The target is an Activator of Hsp90 ATPase 1 family protein from Jeotgalicoccus, possibly one domain of it.

Target sequence: MQVSYHTDHDSAYQKLITDVAARPDDIFPLLGTTLGVQQWFPELSVRGGDVITFGHGTQDEEDCEIFKYENPKVLHFEWYGGEIEFLLEENEDSSKIMLNQRLPLDTEYLSQDFGGWQHHFKSIKSIAEGGKALEMDMDEFEHTKKDIEANLDK

Starting minibinder: SFQERVRELAKKAAESAPDLSEEEREEAFKEAKSAILLRFFSFYMRFPDAYKDGISNDGLIALVERIIEDVKRNDNDKNLIAVLEKVRDSLKQ

Every structure and binding outcome here is computed rather than measured.

Q: What binding outcome is expected from p.Phe40Arg and p.Arg46Lys in the binder's helix 2, plus p.Asn74Arg in helix 3?

A: Likely much impaired relative to the start, which remains the running best. Lys46 keeps arginine's salt bridge to target Asp113 and reaches more aromatic neighbours, while Arg74, like asparagine, only grazes target Leu35. Arg40 loses a faint contact with target Met138. Charge may be unwelcome there, but no change is isolated.

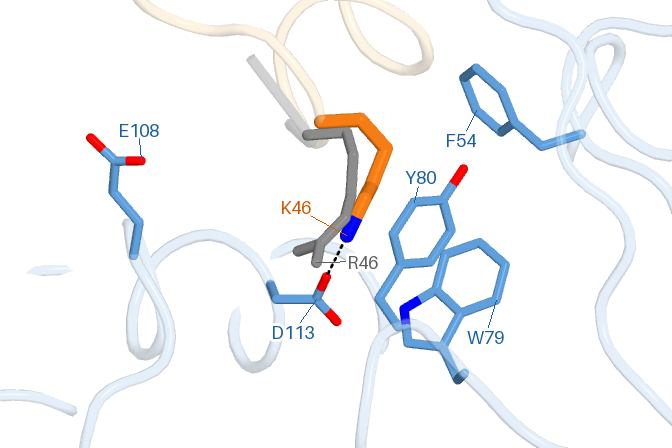
Binder p.Arg46Lys, with the old side chain gray, the new one orange, and target residues including Tyr80 and Asp113 blue. Dashes in these pictures mark polar contacts in a single prediction; the discussion ignores those that don't recur across predictions.

Q: How does p.Leu38Phe, in helix 2, stack up against the running best?

A: Behind it in predicted binding. Leucine rests on target Pro42, and phenylalanine also reaches target Gln39, Trp40 and Ala133. However, binder Glu27, Glu31 and Lys33 lose their salt bridges, suggesting that the ring displaces the helix.

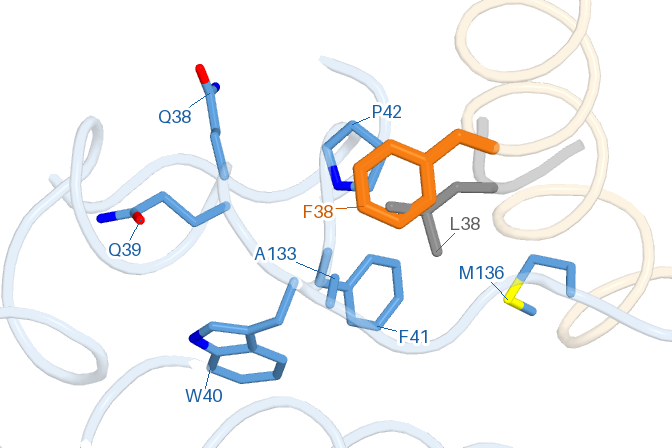
Binder p.Leu38Phe near target Gln39, Trp40, Pro42 and Ala133.

Q: How does p.Ala50Lys, in the loop after helix 2, change affinity?

A: The prediction is that it rises, making this candidate the running best. Alanine has no lasting target contact, whereas the long, positive lysine forms a salt bridge with target Asp60, which plausibly explains the gain.

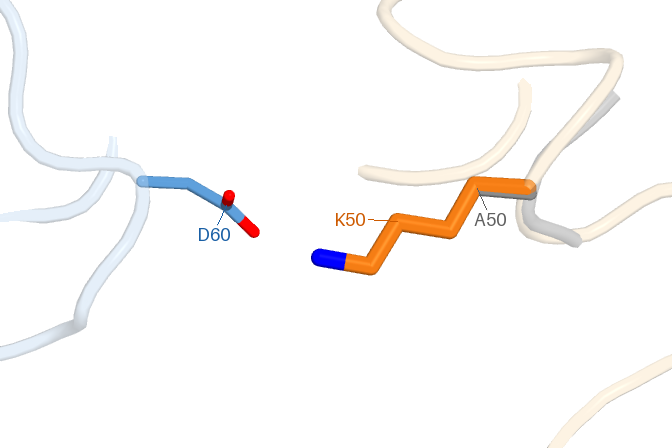
Binder p.Ala50Lys beside target Asp60.

Q: What is expected of p.Phe41Trp, in helix 2?

A: Likely weaker binding than the running best. Binder Phe41 nestles among target Gly116, His120, Met136, Met138 and Phe141. Tryptophan retains only the methionines, so its double ring seems too bulky for this pocket.

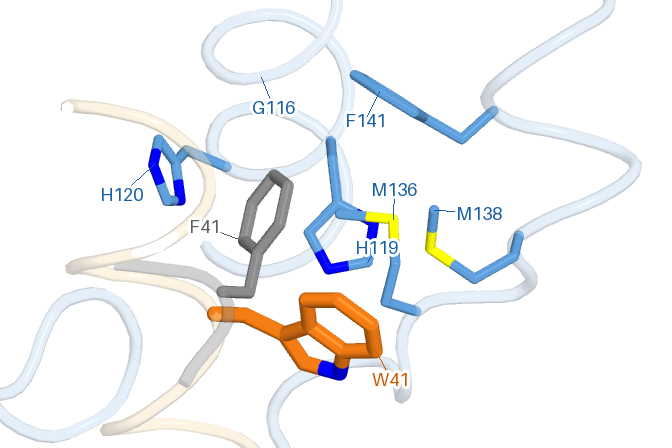
Binder p.Phe41Trp among target Gly116, His120, Met136, Met138 and Phe141.

Q: How does p.Phe41Tyr with the loop change p.Phe47Trp compare with the running best?

A: Far behind it, as modelled. Trp47 preserves packing against target Phe54 and Asp60. Tyr41, like tryptophan, loses target Gly116, His120 and Phe141. Even an added hydroxyl may fit poorly, although either change could contribute.

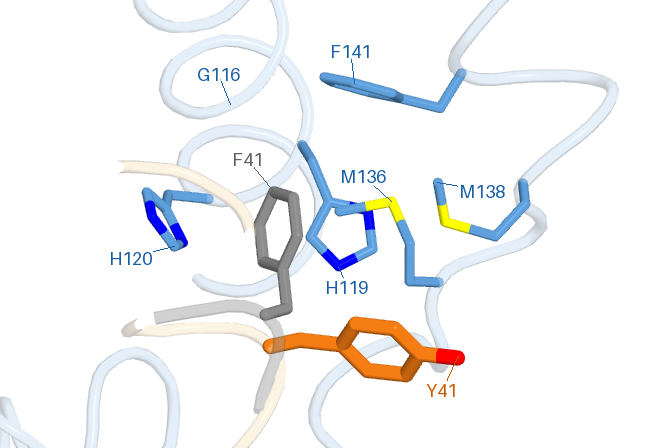
Binder p.Phe41Tyr near target Gly116, His120 and Phe141.

Q: What does p.Phe40Asp do to affinity?

A: It sharply lowers predicted affinity. Binder Phe40 only brushes target Met138, but aspartate loses that contact, and neighbouring binder Phe41 lets go of target Gly116 and His120. The ring at position 40 may help seat the helix, which would also fit the earlier arginine candidate.

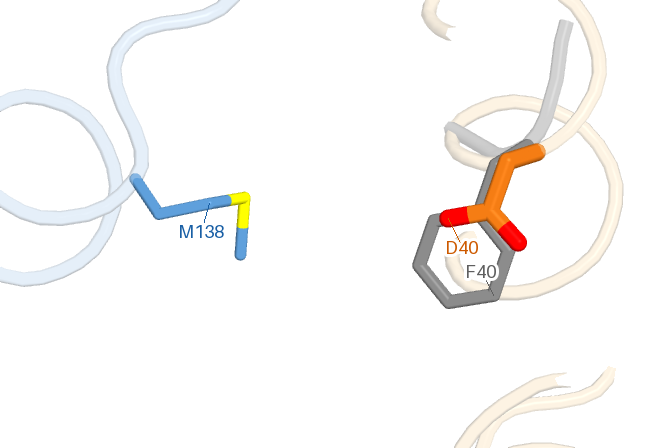
Binder p.Phe40Asp beside target Met138.

Q: What is the expected outcome of p.Met45Leu, in helix 2?

A: Likely impaired relative to the running best. Methionine reaches target Phe41, Asp113, Gly116, Trp117 and His120. Leucine keeps only Gly116 of these and meets target Met136 and Phe141 instead. A flexible, unbranched chain apparently enters this recess more easily.

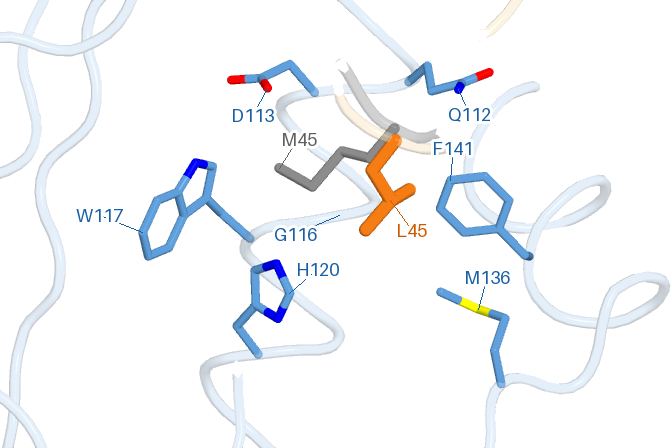
Binder p.Met45Leu near target Gly116, Trp117, His120 and Phe141.

Q: Where does a candidate with p.Ser42Ala and p.Phe43Arg, both in helix 2, stand?

A: Roughly level in predicted binding, so the running best stays. Ala42 keeps serine's contacts with target Phe41 and Glu43. Arg43 trades packing on target Phe54 for salt bridges with target Glu43 and Asp60. Contacts lost by binder Phe41 and Met45 may offset that gain.

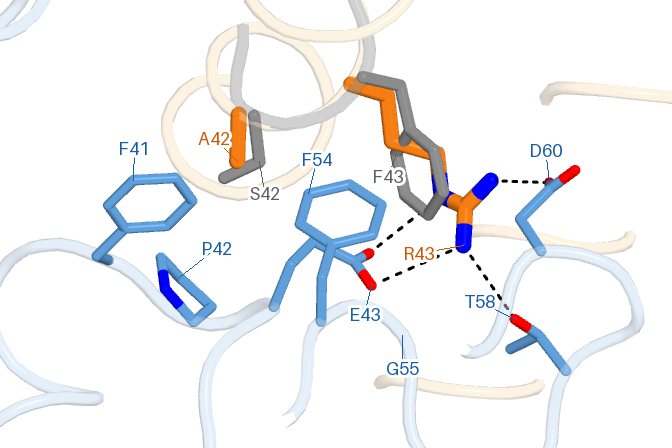
Binder p.Phe43Arg and p.Ser42Ala near target Phe41, Glu43, Phe54 and Asp60.

Q: How do p.Leu37Asn and p.Met45Ile in helix 2, with p.Arg66Lys in helix 3, affect affinity?

A: Computed affinity falls steeply. Asn37 loses a light touch on target Met136, Lys66 lacks arginine's salt bridge to target Glu43, and Ile45 retains only target Gly116. Branching at position 45 again looks unsuitable, though its share of the loss is unknown.

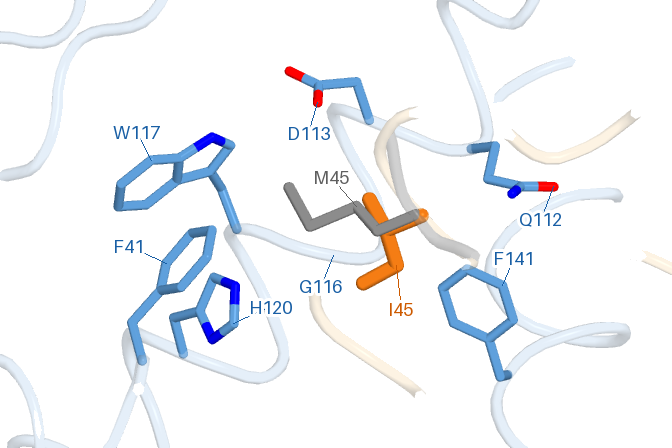
Binder p.Met45Ile near target Phe41, Gly116, Trp117 and His120.

Q: What is expected from p.Phe43Ile, p.Asn74Leu and the loop change p.Tyr51Phe?

A: Likely improved binding, and all three are carried forward. Leu74 gains hydrophobic packing against target Leu35, and adjacent binder Arg73 hydrogen-bonds to target Gln38. These gains may outweigh the losses: Ile43 keeps target Glu43 but drops Phe54 and Thr58, and Phe51 lacks tyrosine's hydrogen bond to target Asp60.

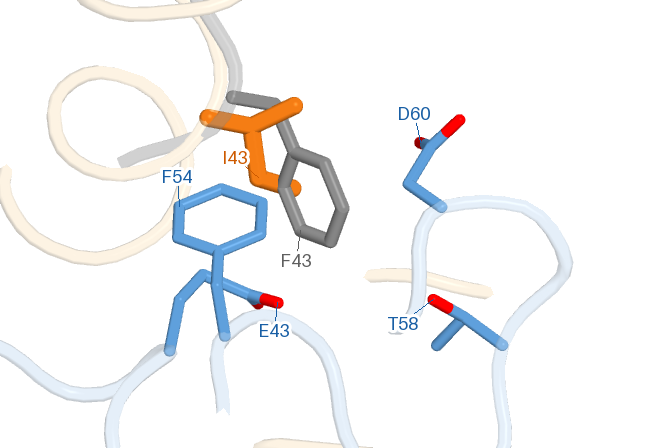
Binder p.Phe43Ile near target Glu43, Phe54 and Thr58.

Q: How does combining p.Arg39Met in helix 2 with p.Phe41Trp and p.Leu74Phe stack up?

A: Far behind the running best in modelled binding. Phe74 touches more of the target, but Trp41 again misses target Gly116, His120 and Phe141, and Met39 loses a salt bridge to target Glu43. Tryptophan is the leading suspect, given its result alone.

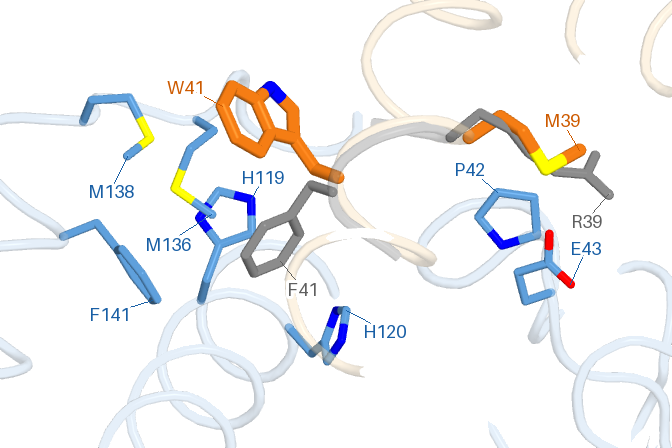
Binder p.Phe41Trp and p.Arg39Met near target Glu43, His120, Met136 and Phe141.

Q: How does affinity respond to p.Glu31Val, p.Ile43Val and p.Met45Leu, all in helix 2?

A: It is predicted to drop. Val43 still meets target Glu43, but Val31 cannot keep glutamate's salt bridge with target Lys132. Leu45 again loses target Phe41, Asp113 and His120, so it probably contributes.

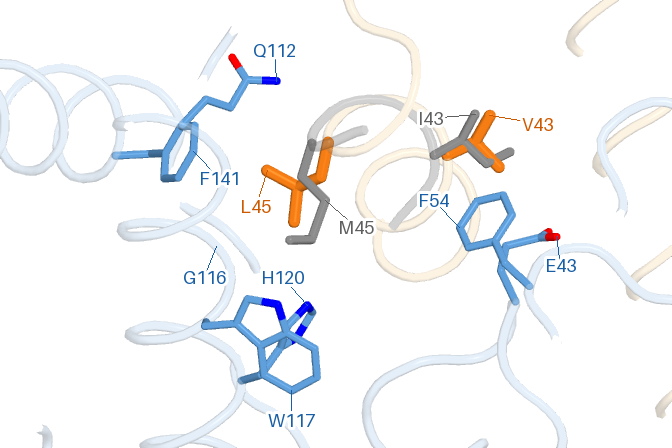
Binder p.Met45Leu and p.Ile43Val near target Glu43, Gln112, Gly116 and His120.

Q: What outcome is expected from p.Val64Thr and p.Asp70Thr in helix 3, with p.Lys86Ile in helix 4?

A: Likely improved binding, giving a new running best. Binder positions 64 and 86 have no stable target contact before or after, and position 70 still only skims target Gln38. Binder Tyr44 even loses contacts, so the interface does not explain the gain.

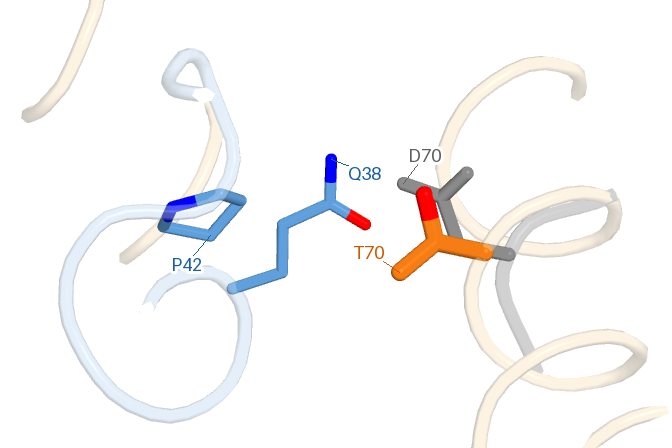
Binder p.Asp70Thr near target Gln38 and Pro42.

Q: How does p.Arg39Glu with p.Ile67Val, in helices 2 and 3, measure up?

A: Ahead in predicted binding, and both changes are kept. Glu39 replaces a salt bridge with a like-charge approach to target Glu43, normally unfavourable, while position 67 stays off the interface. New packing may compensate: binder Phe40, Ser42 and Leu74 meet target Met138, Pro42 and Gln38, respectively. Neither change can be credited alone.

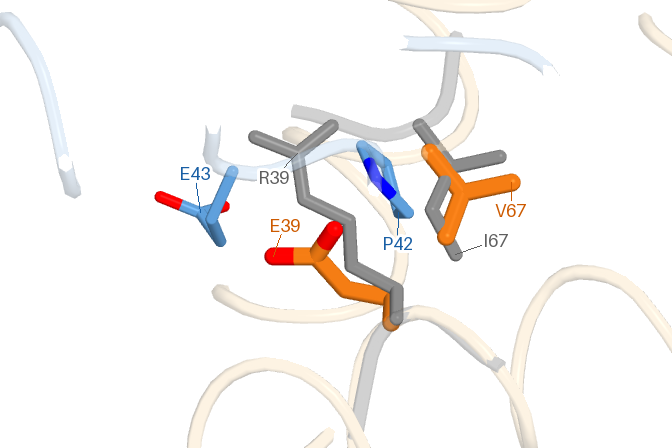
Binder p.Arg39Glu and p.Ile67Val with target Pro42 and Glu43.

Q: How do p.Leu38Phe and p.Arg46Tyr change affinity?

A: They are predicted to lower it greatly. Tyr46 hydrogen-bonds to target His120 but gives up arginine's salt bridge to target Asp113. Phe38 again spreads its contacts while binder Glu27 parts from target Lys132. Extra packing apparently fails to replace these charge pairs.

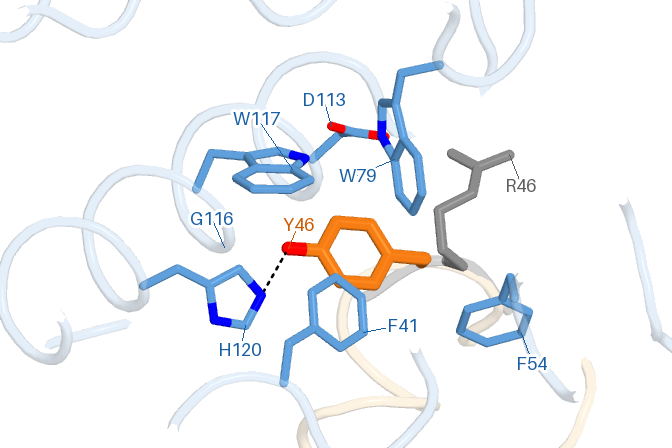
Binder p.Arg46Tyr near target Trp79, Asp113, Trp117 and His120.

The overall best, predicted to bind far better than the start, carries p.Arg39Glu, p.Phe43Ile, p.Ala50Lys, p.Tyr51Phe, p.Val64Thr, p.Ile67Val, p.Asp70Thr, p.Asn74Leu and p.Lys86Ile.

Final sequence: SFQERVRELAKKAAESAPDLSEEEREEAFKEAKSAILLEFFSIYMRFPDKFKDGISNDGLIALTERVIETVKRLDNDKNLIAVLEIVRDSLKQ

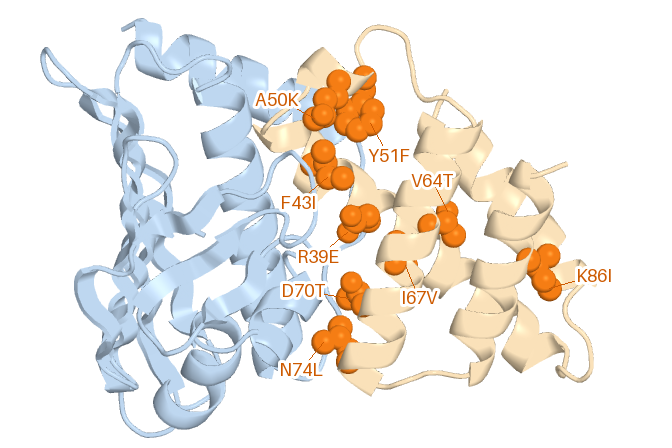
The final complex, with the target pale blue, the binder pale orange and side chains that differ from the start as orange spheres.

The predictions favor a binder whose helix 2 sets Phe41 and unbranched Met45 against target Gly116 and His120, supported by Leu38 and Phe40. Around this core they favor complementary charges: binder Arg46 with target Asp113, binder Lys50 with target Asp60, and binder Glu27 and Glu31 with target Lys132. Leucine at binder position 74 appears to suit target Leu35, and positions 39 and 43 allow some variety, though that evidence comes from combined changes. The predictions discourage a ring at 38, charge at 40, a larger side chain at 41 and branching at 45. New contacts appear most useful when they leave this core seated.